# Nanobody substitutions against a Streptomyces crystallin-domain protein

The binder, a nanobody, covers a surface of beta strands and adjoining loops on its target, a beta/gamma crystallin domain-containing protein from an unclassified Streptomyces. All structures and binding outcomes here are computer predictions, not measurements.

Target sequence: MSGALMRGAGVAAVALLTTLATTLPAHAINRTDCGNRDDFLAVYTYDSHILCFANAGEVNVAIYQPMYIKTGNNVVRVRYRPGMNAPAIEAGVGKWSSYSFQQEWKLPLQPPHKLEWIKIH

Starting nanobody: QVQLVESGGGLVQAGGSLRLSCAVSGRISSTSATGWFRQAPGKEREFVATISRNGSIELYADSVKGRFTISRDTAKNMVFLQMNSLKIEDTALYYCAVLVDPSGRHGATASTYDYWGQGTQVTVSS

Co-folded model of the target and the binder:
């Protein structure tokens, strides 16, 4: 009698919950502490913030006045707006590379409006 | 003196594909970028896509992302624009352009590009 109760509750609940719990290791792209690491995606802003991201995936963001990125050990795509009413631009950037959002050096300096989306491959 | 010759334009049905080619000749610095711009009648020239010389940086206008792919054959000094899932609003004269910059900068603003081709017409019909 007690073995059927333990078997039914333990097997069904543990197998379903454990299967769902053990399938959660899929890492989503996340903010992380930059530390002294250079292998993360690092986003630098004109207001002197450095935001680091790890793990493959994509995320919508609202990072204002983005200055440049360093991709570290990541192949990256980003979408950003050069100005508040400007069409968005999507950039693909390979590993161990820098990309300046202010690529228009022949024009007066104007901080880009917003980084809207990040993908790490 | 850099010369640019576009090819591959034409008439295509909506949902179809075209591949544009840009042959680049002449002296180009090692830090240049090559891109595509387009102009529909009565509209301003708009950015489409650009690729850095070594191919590590690709830029796309949001209106073409996921549909268009820029690529480069460095040995042949050619740049390509693969255009898939074409829409009527993609109808335009497509220009190849080169930005020469010793610092390797490039961008999406037409006025910063130094050399231009004559353009190739893309017409998307319903």
């Amino acid at each position: 009698m007690s073995g059927a109760l333990m078997r039914g509750a333990g097997v069904a609940a543990v197998a379903l919950l454990t299967t769902l719990a053990t399938t959660l290791p899929a890492h989503a792209i996340n903010r992380t502490d930059c530390g002294n690491r250079d292998d993360f995606l690092a986003v630098y802003t004109y207001d002197s913030h450095i935001l680091c991201f790890a793990n493959a995936g994509e995320v919508n963001v609202a990072i204002y006045q983005p200055m440049y990125i360093k991709t570290g050990n990541n192949v990256v795509r980003v979408r950003y707006r050069p100005g508040m009413n400007a069409p968005a631009i999507e950039a693909g950037v390979g590993k161990w590379s820098s990309y300046s959002f202010q690529q228009e050096w022949k024009l007066p300096l104007q901080p880009p409006h917003k980084l809207e989306w990040i993908k790490i491959h | 003196q850099v010369q640019l010759v576009e090819s591959g334009g034409g008439l295509v049905q909506a949902g179809g594909s075209l591949r544009l080619s840009c042959a680049v000749s002449g002296r180009i610095s090692s830090t240049s970028a090559t891109g595509w711009f387009r102009q529909a009648p009565g509209k301003e020239r708009e950015f489409v896509a650009t690729i850095s010389r070594n191919g590590s940086i690709e830029l796309y206008a949001d209106s073409v992302k996921g549909r268009f792919t820029i690529s480069r054959d460095t040995a042949k000094n050619m740049v390509f624009l693969q255009m898939n899932s074409l829409k009527i609003e993609d109808t335009a004269l497509y220009y190849c352009a080169v930005l020469v910059d010793p610092s390797g900068r490039h961008g999406a603003t037409a006025s910063t590009y130094d050399y231009w081709g004559q353009g190739t017409q893309v017409t998307v019909s319903s």

Numbering is sequential along each chain rather than by an antibody scheme. In the starting design, which is the first lead, CDR2 and the neighbouring framework form backbone hydrogen bonds with target Ala88, Glu90, Gly92 and Gly94. CDR3 meets the target loop from Gln103 to Lys106. Each variant is made from the current lead and compared with it.

Variant 1. When A108F is introduced, predicted binding declines sharply. Binder Ala108, in CDR3, only grazes target Ile89 and Glu104, and with phenylalanine the complex cannot be modelled reliably. The rigid ring may be too large for this space. The alanine stays.

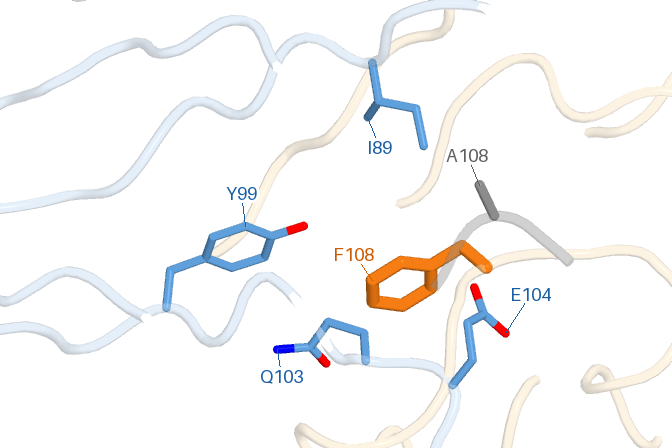
A108F laid onto the earlier pose near target Ile89, Tyr99, Gln103 and Glu104, with the old side chain gray, the new one orange and target residues blue. The close-ups each come from a single predicted structure, whose polar contacts are dashed; the text follows the consensus of the predictions, so the two can differ.

Variant 2. The binder bearing I57L is predicted to fall far short of the current lead. Binder Ile57, in CDR2, rests against target Tyr99, whereas the leucine variant has no dependable placement. The two side chains are alike in size and hydrophobicity, which suggests that shape matters, perhaps because isoleucine's beta branch suits an extended backbone. Ile57 is kept.

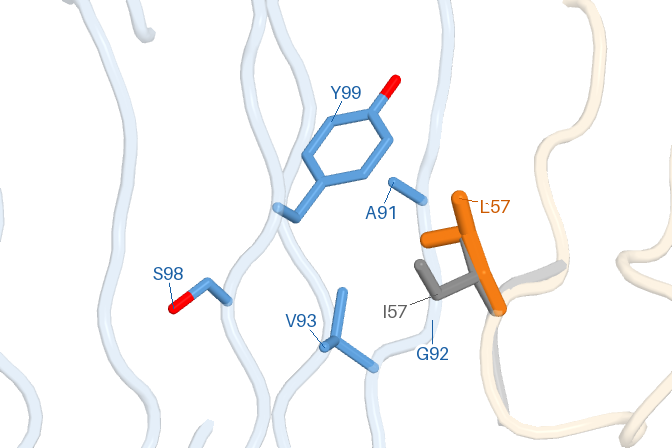
I57L laid onto the earlier pose near target Ala91, Val93 and Tyr99.

Variant 3. After I57S, the modelled interface is plausibly much less stable, and the substitution is dropped. Again the binder cannot be placed with confidence. Serine is small and polar, and probably cannot replace the branched hydrocarbon surface that isoleucine offers target Tyr99.

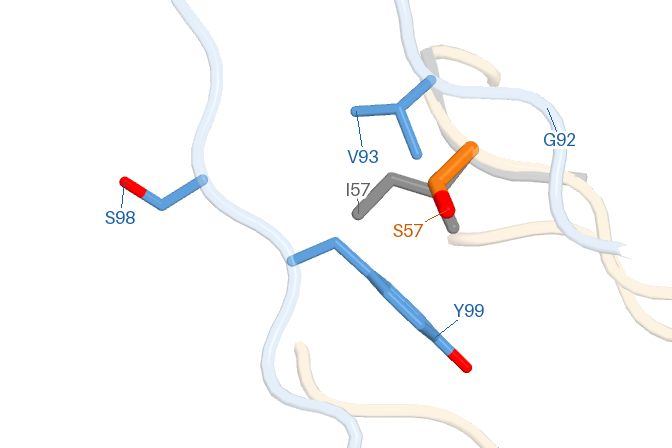
I57S laid onto the earlier pose near target Val93, Ser98 and Tyr99.

Variant 4. Judged against the current lead, the G104K variant's predicted hold is far looser. Binder Gly104 has no persistent target contact and the lysine variant's pose is uncertain, so contacts do not explain the result. CDR3 may need glycine's flexibility here, and the glycine is retained.

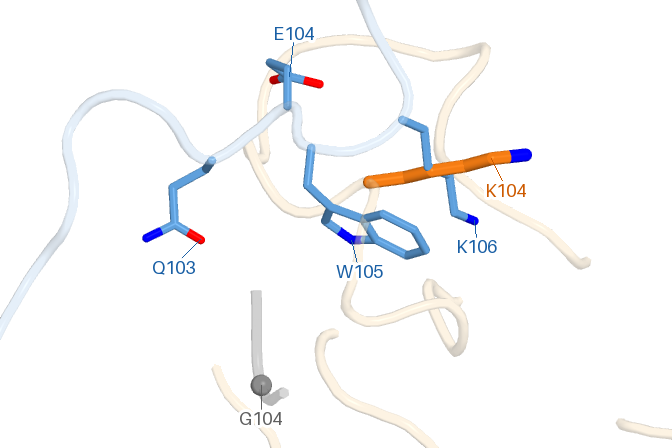
G104K laid onto the earlier pose near target Gln103, Glu104, Trp105 and Lys106.

Variant 5. Applied together, N54S and H106P are predicted to be strongly beneficial, and this variant becomes the lead. Binder position 54, in CDR2, has no lasting target contact before or after. In CDR3, proline gives up the backbone hydrogen bond from binder His106 to target Gln103. Binder Pro102 now lies against target Trp105, while binder Arg105 leaves it. The salt bridge from binder Lys65 to target Glu90 is lost, as is the packing of binder Thr109 against target Glu104. Proline may stiffen CDR3 in a favorable shape, but the two substitutions' effects cannot be separated.

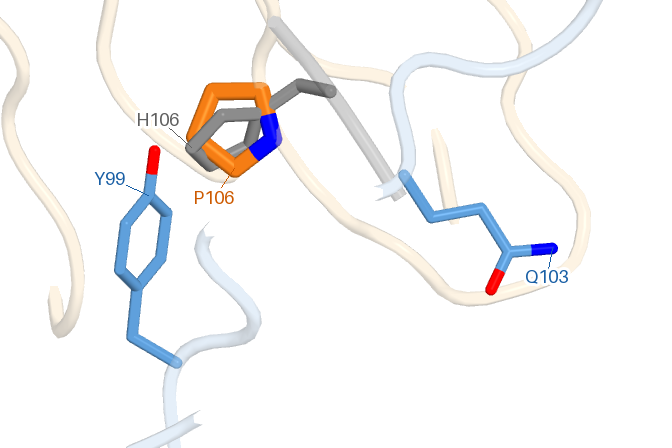
H106P with target Tyr99 and Gln103.

Variant 6. With S56A and P102A, predicted binding goes down, and neither is kept. Alanine at binder position 56 preserves the backbone hydrogen bond to target Gly94. Alanine at 102 loses proline's contact with target Trp105, although binder Arg105 returns to that ring and binder Leu99 reaches target Lys106. The lost proline contact is a plausible cause, though this pair does not isolate it.

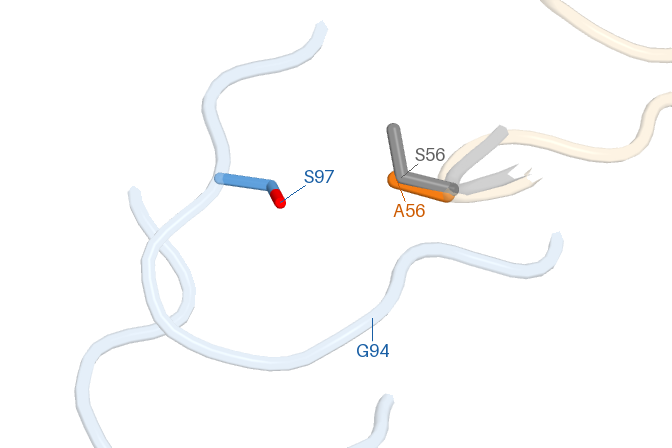
S56A with target Gly94 and Ser97.

Variant 7. When L59F, L99D and D114L are introduced, predicted binding declines steeply, and all are discarded. In the lead, binder Leu59 sits against target Ile89, Ala91 and Tyr99, binder Leu99 skims target Trp105, and binder Asp114 forms a salt bridge with target Lys106. No reliable complex emerges for the variant. Crowding at 59, a new charge at 99 or removal of the salt bridge could each contribute.

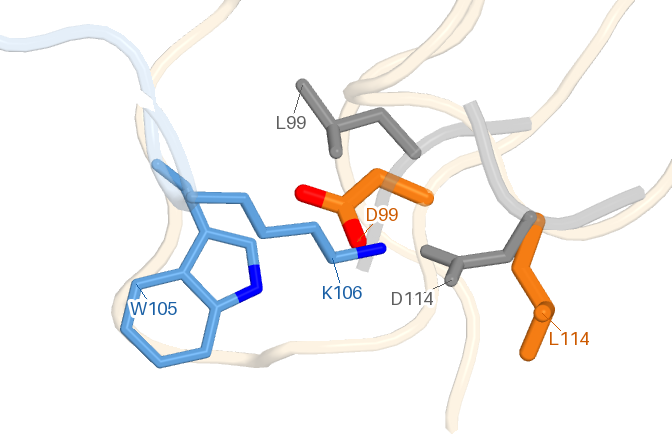
D114L and L99D laid onto the earlier pose near target Trp105 and Lys106.

Variant 8. The binder bearing R105S is predicted to outperform the current lead, and replaces it. Binder Arg105 hydrogen-bonds to target Tyr80, Tyr99 and the Ser100 backbone, and lies along target Tyr99 and Gln103. Serine makes just a backbone hydrogen bond to target Gln103. Elsewhere, the salt bridge from binder Lys65 to target Glu90 returns, and the binder Val100 backbone bonds to target Lys106. Binder Leu59 loses target Ile89, and binder Ala108 loses a backbone bond to target Glu104. Despite arginine's reach, the smaller residue may let the whole loop seat better.

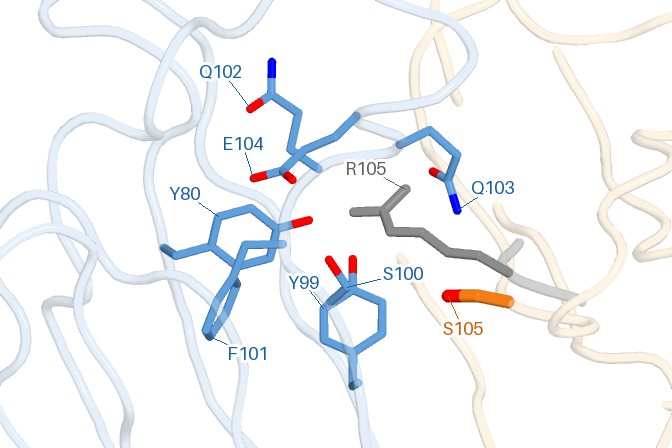
R105S with target Tyr80, Tyr99, Ser100 and Gln103.

Variant 9. After D114S, the modelled interface is plausibly less stable. Serine cannot form the salt bridge from binder Asp114 to target Lys106, and the backbone bond from binder Val100 to that lysine also disappears. The acidic side chain appears to help anchor CDR3, and it stays.

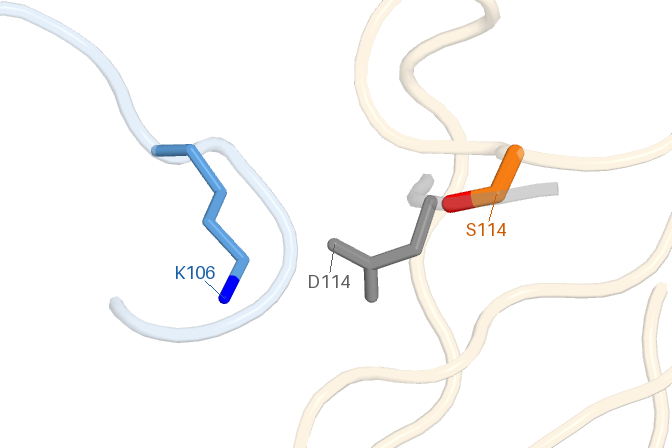
D114S with target Lys106.

Variant 10. Against the current lead, the predicted hold of the L59T and V100M variant is much looser, so neither is adopted. Threonine still touches target Ala91 and Tyr99, as binder Leu59 does. Methionine loses the backbone bond from binder Val100 to target Lys106, and binder Asp101 and Pro102 both leave target Trp105. Binder Ser105 gains contacts with target Tyr99, Ser100 and Gln102, which apparently do not compensate.

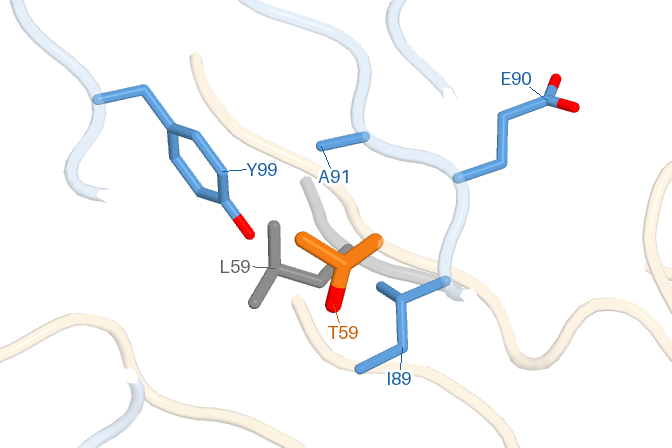
L59T with target Ile89, Glu90, Ala91 and Tyr99.

Variant 11. On its own, V100A is predicted to be strongly detrimental. The backbone bond to target Lys106 goes, along with binder Asp101's hydrogen bond and Pro102's packing to target Trp105, and binder Ser105's bond to target Gln103. Binder Ala108 and Thr109 pick up contacts with target Gln103 and Glu104, respectively. Because valine contacts the target through its backbone, its side chain probably acts by shaping CDR3. Val100 is kept.

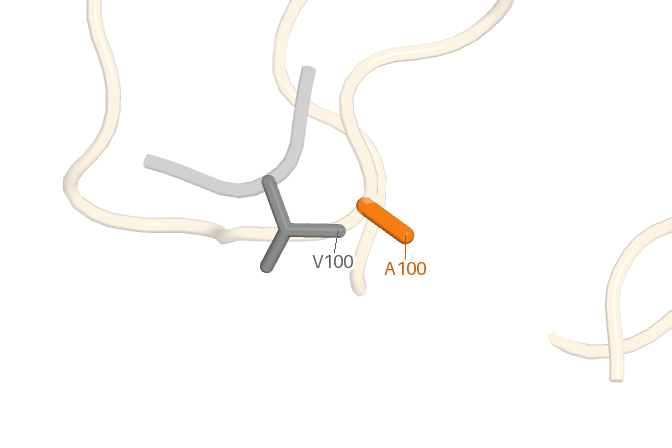
V100A, with no target residue close enough to be drawn.

Variant 12. With V100E and P102W, predicted binding drops markedly, and the lead is unchanged. Glutamate loses the backbone bond to target Lys106, and the new tryptophan only brushes target Glu104 and Trp105, where proline lay against the latter. Binder Asp101 leaves target Trp105, and binder Ser105 leaves target Gln103. New contacts from binder Leu59, Ser103 and Gly104 seem not to offset this. The pattern again fits a structural role for binder Val100, though either substitution could be responsible.

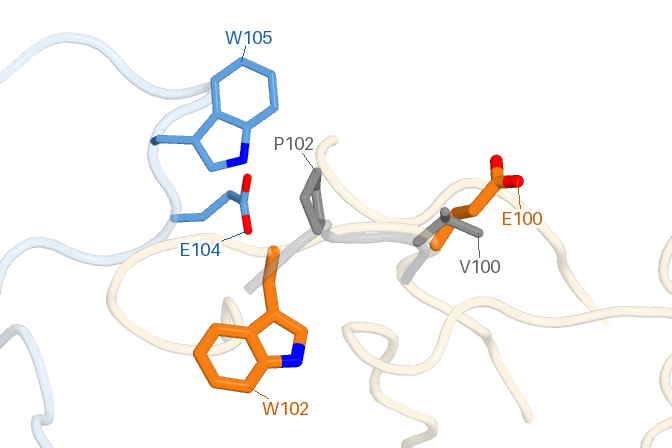
P102W and V100E near target Glu104 and Trp105, with the old binder laid onto the new pose.

Variant 13. When G107T is introduced, predicted binding declines, so the glycine stays. Threonine makes fuller contact with target Gln103 than binder Gly107 does, which does not account for the decline. A branched residue may strain this part of CDR3.

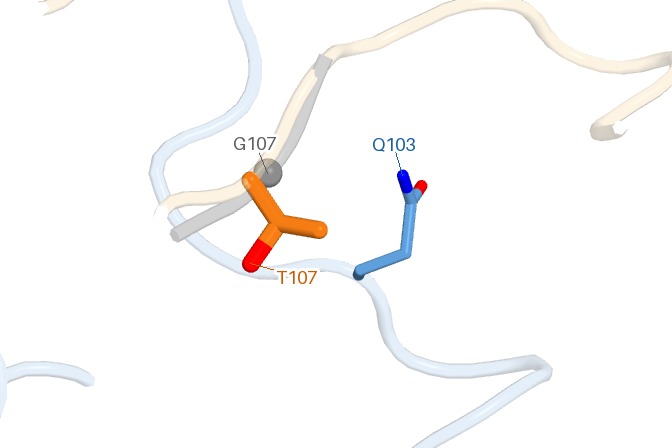
G107T with target Gln103.

Variant 14. The binder bearing L59F, L99V and P102S is predicted to underperform the current lead by a wide margin, and is set aside. In the lead, binder Leu59 meets target Ala91 and Tyr99, binder Leu99 meets target Lys106, and binder Pro102 meets target Trp105. The variant cannot be positioned reliably. Both variants containing L59F behave this way, but neither tests it alone.

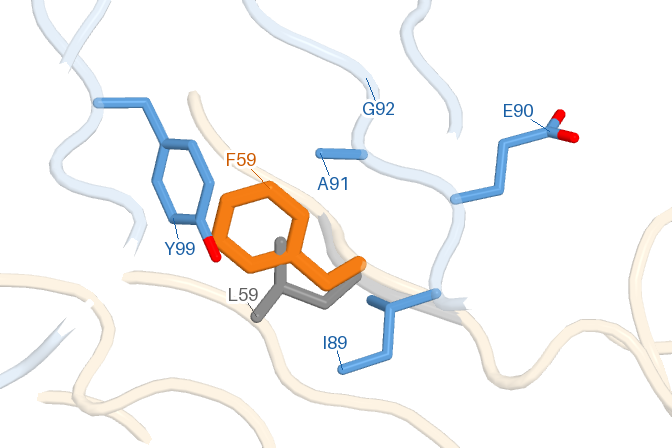
L59F laid onto the earlier pose near target Ile89, Ala91 and Tyr99.

Variant 15. After S56T, D101N and A108I, the modelled interface is plausibly more stable, and all three enter the lead. Binder Thr56 keeps the backbone bond to target Gly94. Binder Asn101 still lies against target Trp105 but lacks aspartate's hydrogen bond. Binder Ile108 touches target Ile89, as alanine does, and adds a backbone bond to target Glu104.

Elsewhere, binder Phe47 reaches target Ile89, and the binder Thr109 backbone bonds to target Glu104. Binder Val100 shifts its backbone bond from target Lys106 to Trp105, and binder Ser105 releases target Gln103. Isoleucine may fill a hydrophobic space that suits phenylalanine poorly, but A108F is tested in a different background, and no single substitution can be credited here.

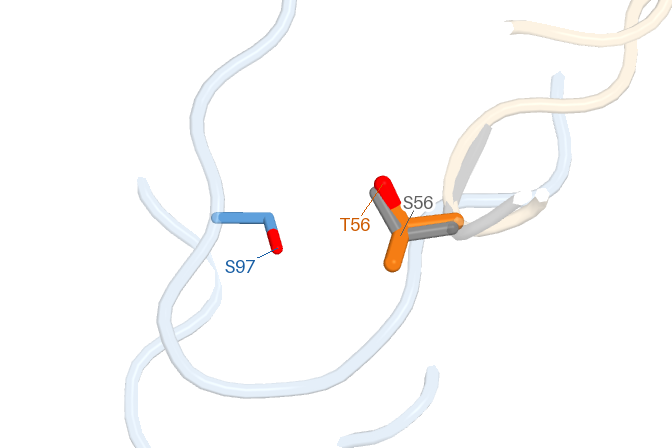
S56T with target Ser97.

Variant 16. Judged against the current lead, the P102A variant's predicted hold is looser. Alanine loses the contact with target Trp105, and binder Val100 loses its backbone bond to that residue. Binder Leu99 and Ile108 gain contacts with target Lys106 and Pro82, respectively. Tested alone, this substitution supports the inference from variant 6 that proline's rigid ring suits the flat tryptophan side chain. Pro102 stays.

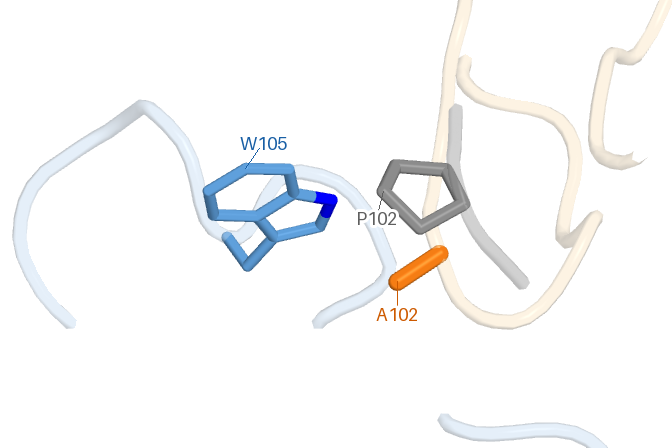
P102A with target Trp105.

Variant 17. Together, E58K and T109A are predicted to be highly detrimental, and neither is carried forward. In the lead, binder Glu58 pairs its backbone with target Gly92. Binder Thr109 hydrogen-bonds to target Glu104 through both backbone and side chain, and touches target Leu107. The variant's binding mode is unresolved. Either the charge reversal or the loss of threonine's hydroxyl and bulk could be the cause.

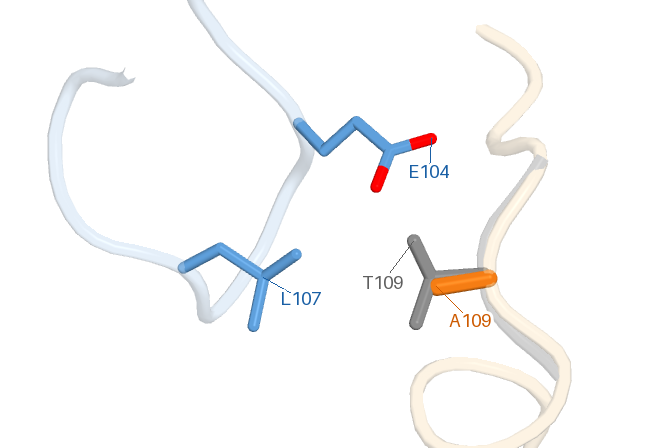
T109A laid onto the earlier pose near target Glu104 and Leu107.

The best design overall is variant 15, carrying N54S, S56T, D101N, R105S, H106P and A108I. Its interface is modelled with confidence, and it is predicted to bind far better than the starting nanobody.

Final nanobody: QVQLVESGGGLVQAGGSLRLSCAVSGRISSTSATGWFRQAPGKEREFVATISRSGTIELYADSVKGRFTISRDTAKNMVFLQMNSLKIEDTALYYCAVLVNPSGSPGITASTYDYWGQGTQVTVSS

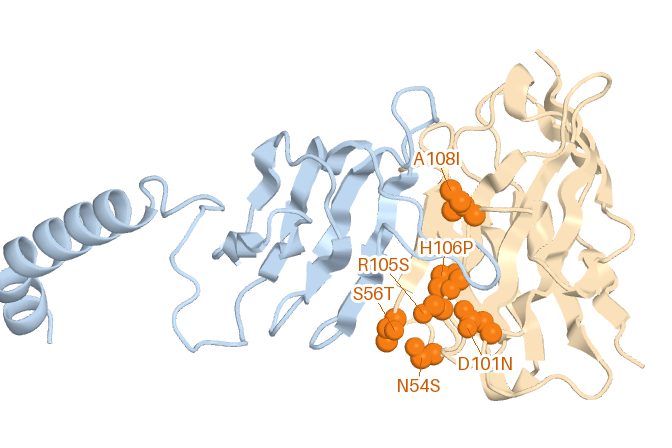
The whole final complex, with the target pale blue, the binder pale orange and side chains that differ from the start as orange spheres.

On the target's strands, the predictions favor backbone pairing from binder positions 56, 58, 60 and 62 to target Gly94, Gly92, Glu90 and Ala88, with binder Lys65 opposite target Glu90. Aliphatic side chains suit the adjacent hydrophobic patch. Binder Ile57, which neither leucine nor serine can replace, meets target Tyr99, and binder Leu59 covers target Ala91 and Tyr99. Binder Ile108 joins Phe47 against target Ile89.

On the target's loop, they favor binder Pro102 and Asn101 against target Trp105, apparently supported by binder Val100. Binder Thr109 supplies a hydroxyl for target Glu104, and binder Asp114 an acid for target Lys106, which binder Thr112 also contacts. Within CDR3, serine is preferred to arginine at 105, and proline at 106 is favored in combination with Ser54.

The predictions argue against replacing binder Gly104 or Gly107 with larger residues, placing phenylalanine at 108, or removing Val100, Pro102 or the charge at 114. Phenylalanine at 59 is also suspect, though never isolated. Overall, they favor a CDR3 that stays seated against target Trp105 and Lys106 over one that simply adds contacts.